Design review of a minibinder against a DUF2493 domain-containing protein

The target was a DUF2493 domain-containing protein from Pseudomonadota.

Target sequence: MRVLVYGGRDFTRTTTAYRALDALHKKIGIDVVIEGDARGADRIAGFWARKNQIENRKFPIKQIEWNLYGAAAGPIRNQKMLDEGKPEYAVEFPGGRGTADMATRLEKAGIEIYRPLGDA

Starting binder sequence: SREAARRAARRLARELGIEDEILIELFVDQMTDDSPGFDFDDPPPDSPAGRAERERYRAAVIRHARENFGQ

Backbone model:
């Protein structure tokens, strides 16, 4: 299953996140981890994928994209993860406005979101 | 330097019981990603200010390990 993992840039609760991802992987089988390559939750997911020898699809925002789009760069990258990453399921870790934007896009696309640590 | 801060964080992670090399790499990345790290040469390492700065960094590393890696 292709799983998009996202959350806050300040989310660093690594053992907690790994425990949640391990449990999910055992239950549904994760074949691809999709993430935005930002610090925090994205980085945790990328390292988890490498530890488990799972394909990791990264969607970084390049400096030129920040320069061209400013505040819209994040939402554009989030939509790209949907359109090009083609997630079948999603995992949300605690975060802020960028996390909420991703959640809204996933909901509109009809993709189920698992929140192992809740909305807080 | 950033490399010196990364080496110190890696050493401390191992001392604190983080054994998996991928987890150690993530730990070091989290400690140094947003910050240039301590400049271990400014203030000089043997000065009172340099010693205090290293102690603050060491305390921050230990706190991070306990809060985020269960150490």
């Amino acid at each position: 299953m292709r799983v998009l993992v996202y959350g806050g840039r300040d989310f660093t609760r690594t053992t907690t996140a790994y425990r949640a991802l391990d449990a999910l992987h055992k239950k549904i089988g994760i074949d691809v981890v999709i993430e935005g390559d930002a610090r925090g939750a994205d980085r945790i997911a990328g390292f988890w994928a490498r530890k488990n020898q799972i394909e990791n699809r990264k969607f970084p925002i390049k400096q030129i994209e920040w320069n061209l789009y400013g505040a819209a760069a994040g939402p554009i990258r989030n939509q790209k993860m949907l359109d090009e990453g083609k997630p079948e399921y999603a995992v949300e870790f605690p975060g802020g406005r960028g996390t909420a934007d991703m959640a809204t896009r996933l909901e509109k696309a009809g993709i189920e979101i698992y929140r192992p640590l809740g909305d807080a | 330097s950033r490399e010196a801060a990364r080496r110190a964080a890696r050493r401390l992670a191992r001392e604190l019981g983080i054994e998996d090399e991928i987890l150690i790499e993530l730990f070091v990345d989290q400690m140094t990603d947003d910050s240039p790290g301590f400049d271990f040469d400014d203030p000089p390492p043997d000065s009172p200010a340099g010693r205090a700065e290293r102690e603050r960094y060491r305390a921050a590393v230990i706190r991070h390990a306990r809060e985020n890696f269960g150490q």

Every structure and binding outcome described here was predicted by computation, not measured.

The first design made two replacements in the binder, D to Y at position 33 and H to L at position 64. D33 had formed a salt bridge with target R43, and H64 had rested against target T12. Modeling suggested a large loss of affinity relative to the template, meaning the best design so far, here the starting sequence. No reliable bound arrangement emerged. Losing the salt bridge may have mattered, but the two replacements could not be judged separately.

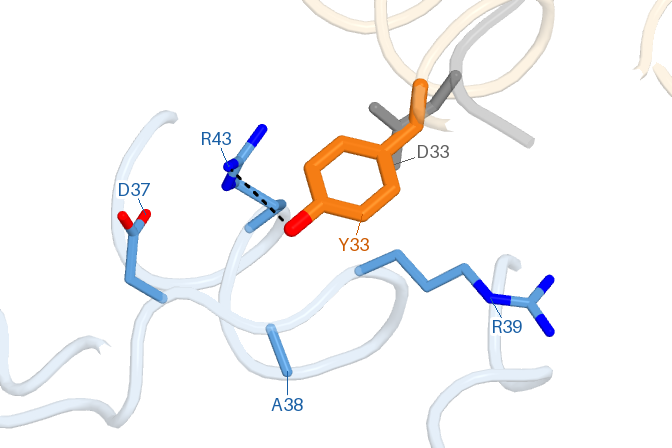
D to Y at position 33 near target D37, A38, R39 and R43, with the old side chain gray, the new one orange and target residues blue. These views use one predicted model apiece and draw its polar contacts as dashes; a bond that most other predictions lack is treated as absent in the text.

The second design combined D to E at position 20 with D to A at position 34. These loop aspartates had paired with target K51 and R39, respectively. The change seemed to hurt predicted binding badly, and the binder could not be placed with confidence. Alanine removed a charge and glutamate lengthened an acidic side chain, so either could have disturbed an ion pair.

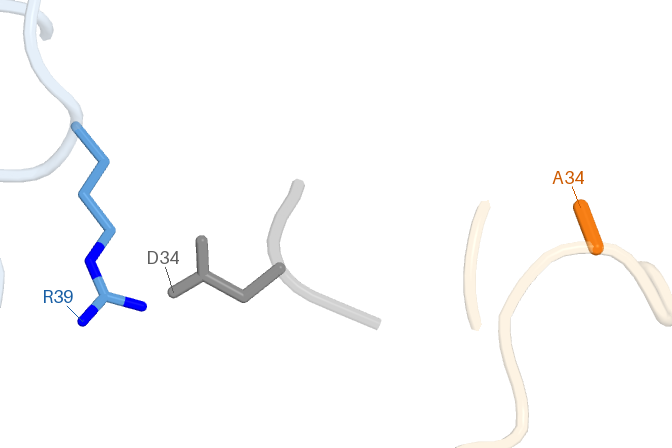
D to A at position 34 near target R39, with the variant laid onto the earlier design's pose.

Next came Y to F at position 57, in the binder's third helix, where tyrosine had made no consistent target contact. The model suggested that recognition was about the same. Phenylalanine also stayed clear of the target, so the hydroxyl apparently mattered little in this pose. The template was unchanged.

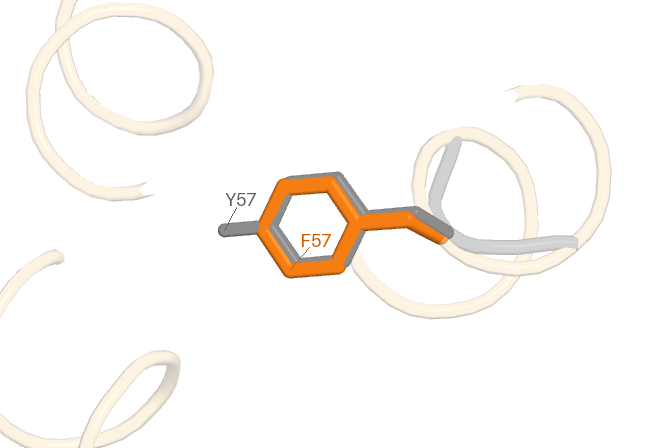
Y to F at position 57, with no target residue close enough to be drawn.

Another design paired E to K at position 25 with F to M at position 69. E25 had lain against target F47 and formed a salt bridge with R50, while F69 had touched target T14 and hydrogen-bonded to T15 through its backbone. The pair was predicted to be strongly affinity-reducing, and gave no dependable pose. Lysine beside R50 was a plausible cause, although methionine could have contributed.

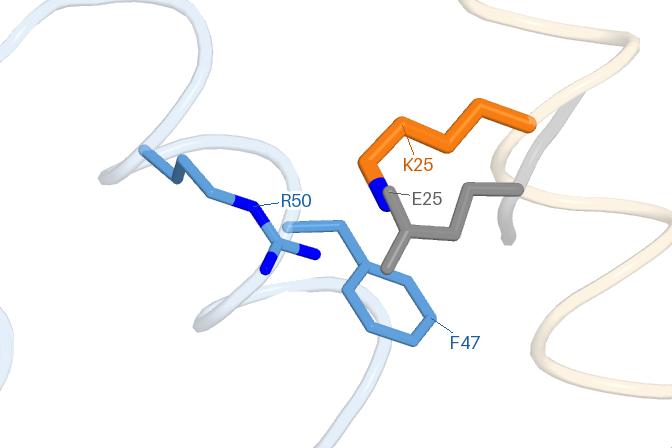
E to K at position 25 near target F47 and R50.

L to F at position 23 enlarged a second-helix residue that had leaned on target Y18. Here, predicted binding worsened sharply. Phenylalanine still touched Y18, so the contacts did not explain the loss.

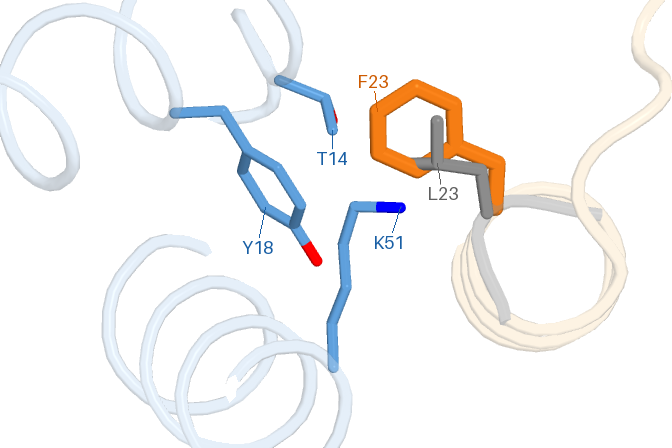
L to F at position 23 near target T14, Y18 and K51.

F to Y at position 69 added a hydroxyl to the ring beside target T14. This variant was expected to bind about as strongly as the template. Both the T14 contact and the backbone hydrogen bond to T15 survived, suggesting that the hydroxyl was tolerated but added nothing. It was not carried forward.

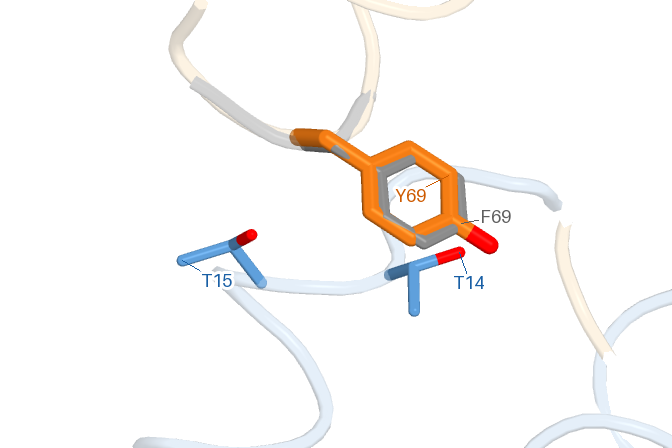
F to Y at position 69 near target T14 and T15.

L to H at position 26 altered a second-helix leucine that had nestled among target T14, Y18, R43, I44 and F47. Modeling suggested that the binder lost much of its affinity, and its placement became uncertain. A rigid, polar ring probably suited this largely hydrophobic pocket poorly.

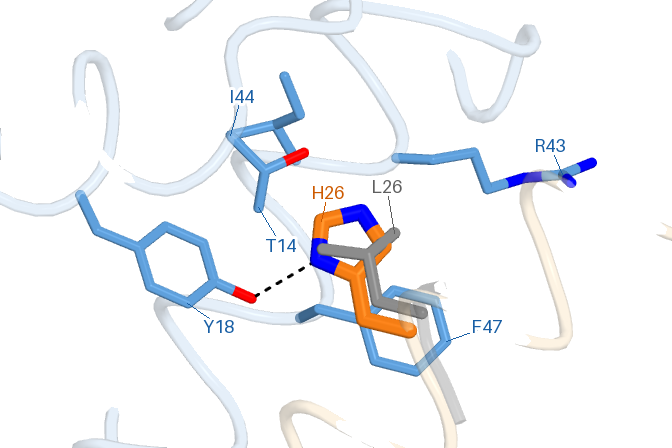
L to H at position 26 among target T14, Y18, R43, I44 and F47.

L to Q at position 26 put an amide into the same pocket. This change seemed to hurt predicted binding, though less severely. Glutamine kept contact with target T14, I44 and F47 and hydrogen-bonded to Y18, but no longer touched R43. Binder D29 reached F47, while F69 lost its hydrogen bond to target T15. Flexibility may have let glutamine fit better than histidine, but its hydrogen bond apparently could not make up for leucine's nonpolar packing.

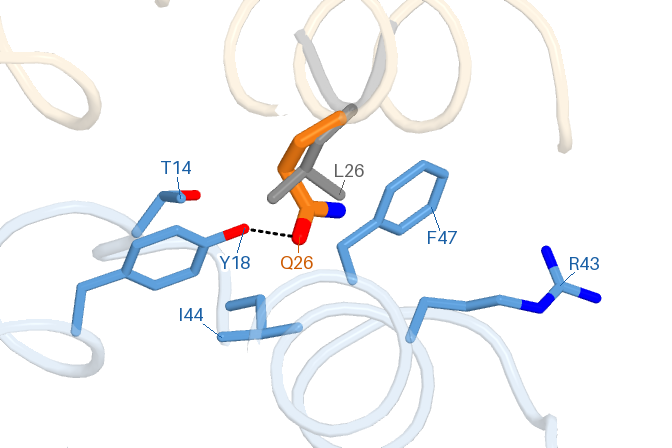
L to Q at position 26 among target T14, Y18, R43, I44 and F47.

E to L at position 25 exchanged the glutamate beside target F47 and R50 for an uncharged side chain. The model suggested that this hindered recognition. Leucine retained the F47 contact but could not pair with R50, which implied that the charge had been useful.

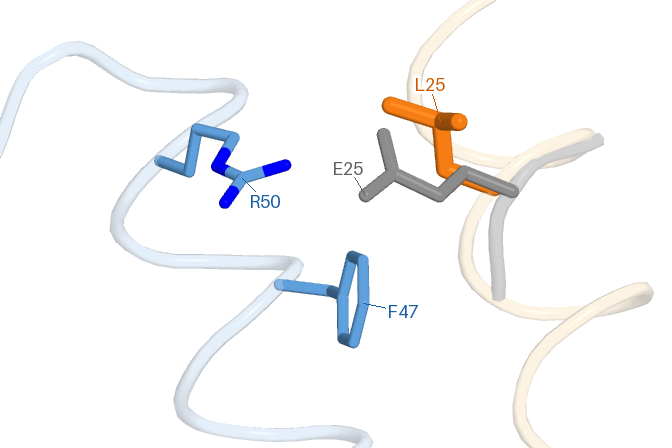
E to L at position 25 near target F47 and R50.

E to R at position 25 reversed the charge of that same R50 partner. It was predicted to be strongly affinity-reducing. The pose shifted, and the new arginine sat close to target R50 without the F47 contact. Repulsion would explain why a positive residue fared worse than a neutral one.

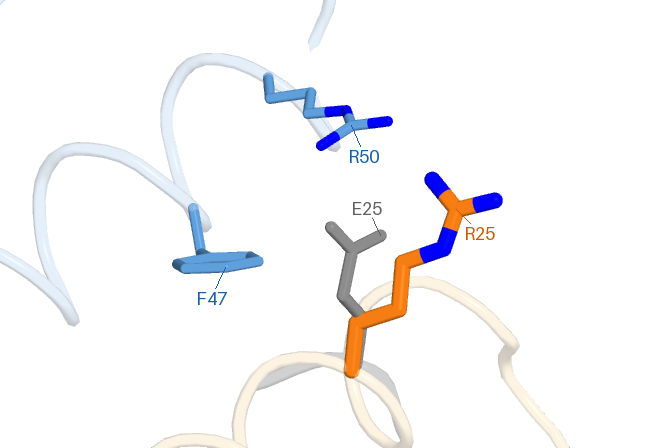
E to R at position 25 near target F47 and R50.

F to K at position 40 changed a binder loop residue that had no lasting target contact. Predicted binding improved, and this design became the template. Lysine only grazed target A71, but the binder settled into a different pose. Binder D29 gained contact with target F47, D33 with R39, and E53 formed a salt bridge with R39. Meanwhile, binder L26 left target Y18, and Q30 lost T12 and its hydrogen bond to T14. The benefit probably came from the rearrangement, since lysine's own contact explained little.

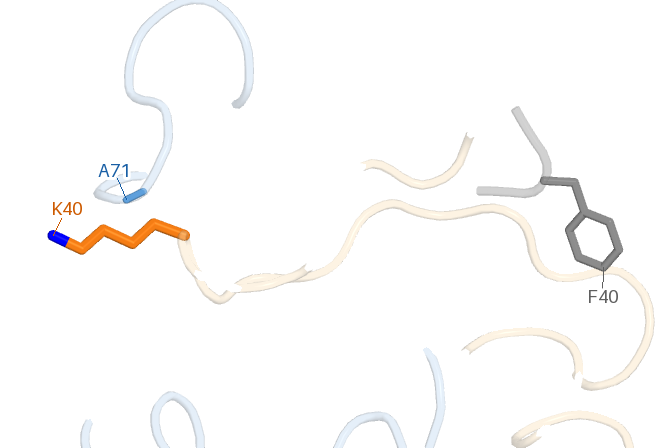
F to K at position 40 near target A71, with the old binder laid onto the new pose.

Y to F at position 57 was then repeated on this template, where the tyrosine lay against target D10, T12 and R39. The variant was expected to bind more strongly and became the template. Phenylalanine kept those contacts and added target G40, while binder F38 gained contact with target P75. Removing the hydroxyl may have let the ring sit more snugly. A replacement that had been neutral away from the target mattered once the pose brought it into the interface.

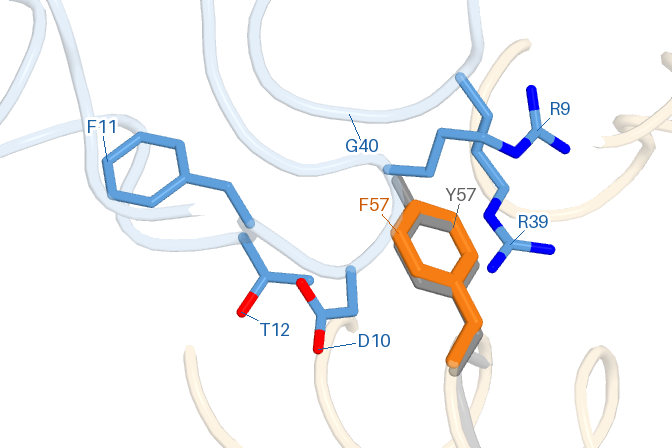
Y to F at position 57 near target R9, D10, F11, T12, R39 and G40.

The following design combined F to P at position 38 with D to W at position 41, both in the binder's loop. F38 had covered target G74, P75, G98 and D101, whereas D41 had only brushed A71. Modeling suggested a large loss of affinity, with no trustworthy pose. Proline removed an aromatic ring and constrained the backbone, which could have disrupted the loop, but the bulky tryptophan could also have been responsible.

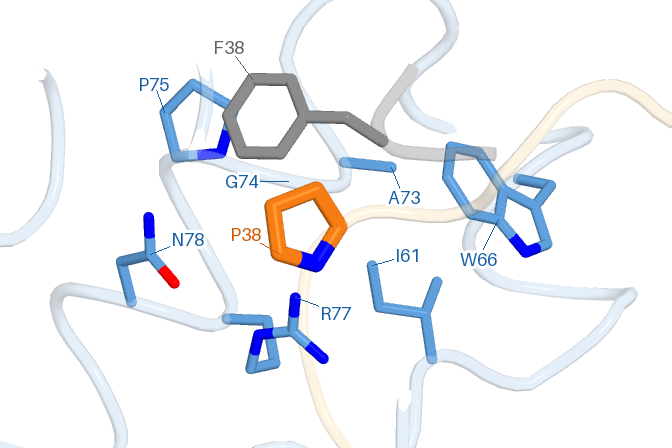
F to P at position 38 near target I61, W66, A73, G74, P75, R77 and N78, with the variant laid onto the earlier design's pose.

F to W at position 57 enlarged the ring touching target D10, T12, R39 and G40. The change seemed to hurt predicted binding greatly. Tryptophan held no consistent target contact, binder P36 lost target W66, and F38 lost G74 and P75. The site was probably too tight for the larger ring, with effects that spread to the loop.

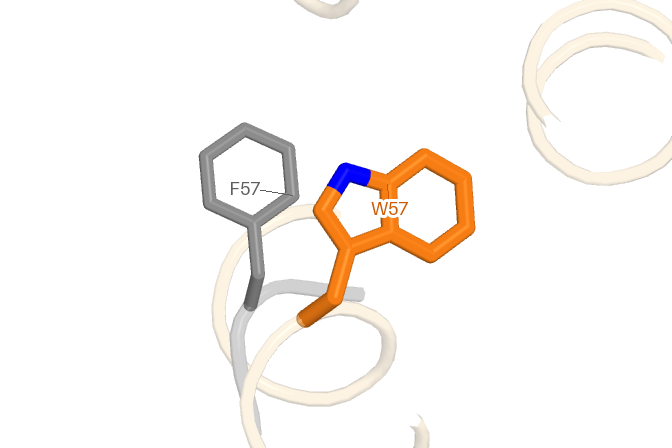
F to W at position 57 with the old binder laid onto the new pose and no target residue close enough to be drawn.

Another design joined E to Q at position 15 with D to S at position 29. E15, in the first helix, had made no regular target contact, while D29 had formed a salt bridge with target R43 and touched F47. The model suggested enhanced recognition, and both replacements entered the template. Q15 remained off the interface. S29 touched F47 and R43 and hydrogen-bonded to R43 through both side chain and backbone. Binder Q30 gained contact with target R43 and a hydrogen bond to the G40 backbone, and P36 reached target I61. Lost were the E53 salt bridge to target R39, the V61 contact with target T12 and the H64 hydrogen bond to the target T15 backbone. The smaller serine may have allowed a closer approach, but neither replacement was tested alone.

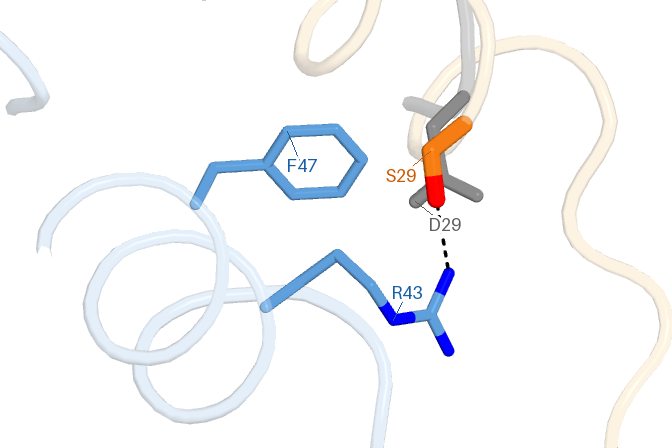
D to S at position 29 near target R43 and F47.

D to W at position 33 replaced the aspartate that lay against target R39 and paired with R43. It was predicted to be strongly affinity-reducing. Tryptophan touched both arginines but made no salt bridge, and binder S29 and Q30 lost their packing against R43, along with the S29 backbone hydrogen bond. Binder D42 and E53 gained salt bridges to target R9 and R39, respectively, although E53 also approached the like-charged target D10. As with tyrosine earlier, an aromatic ring seemed a poor substitute for a small acid here.

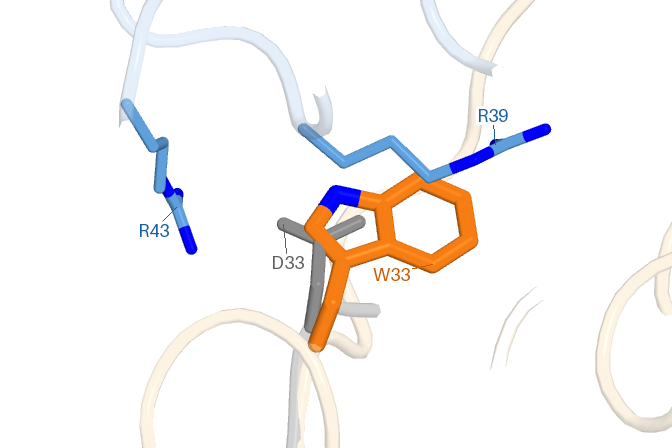
D to W at position 33 near target R39 and R43.

The best design overall therefore carried E to Q at position 15, D to S at position 29, F to K at position 40 and Y to F at position 57. It was predicted to bind far better than the starting design, with a confidently modeled interface.

Final binder sequence: SREAARRAARRLARQLGIEDEILIELFVSQMTDDSPGFDKDDPPPDSPAGRAERERFRAAVIRHARENFGQ

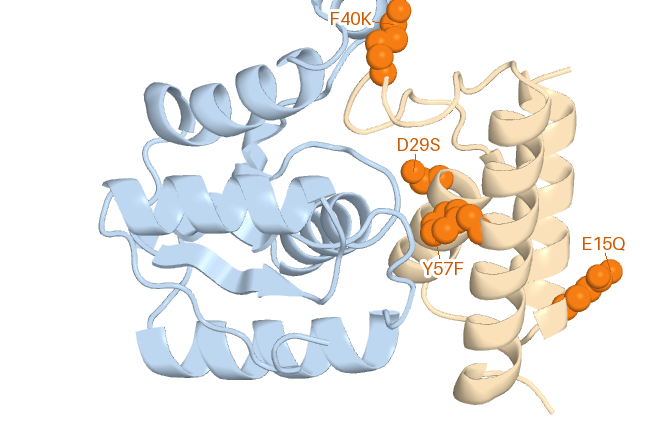
The final complex, with the target pale blue, the binder pale orange and side chains that differ from the start as orange spheres.

The predictions favored a second helix with nonpolar side chains against the target's hydrophobic patch: binder L26 among target T14, R43, I44 and F47, L23 against Y18, and I22 against F47, R50 and K51. Acidic and polar binder residues met the surrounding positive charges, with D20 at target K51 and with S29, Q30 and D33 at R43. Glutamate remained the preferred residue tried at binder position 25, although its R50 salt bridge was absent from the final model.

The favored pose also laid the binder's loop across a second surface. Binder F38 covered target G74, P75, G98 and D101, binder P36, K40 and P44 touched target W66, and binder D39 and D42 paired with target R97. In the third helix, phenylalanine was the best ring tried at position 57, fitting against target R9, D10, T12, R39 and G40, while H64, N68 and F69 met the target stretch from T12 to T15.

The predictions argued against polar residues at binder position 26, positive charge at 25, larger rings at 23 and 57, and an aromatic in place of the acid at 33. Overall they favored closely fitting side chains and complementary charges over added bulk.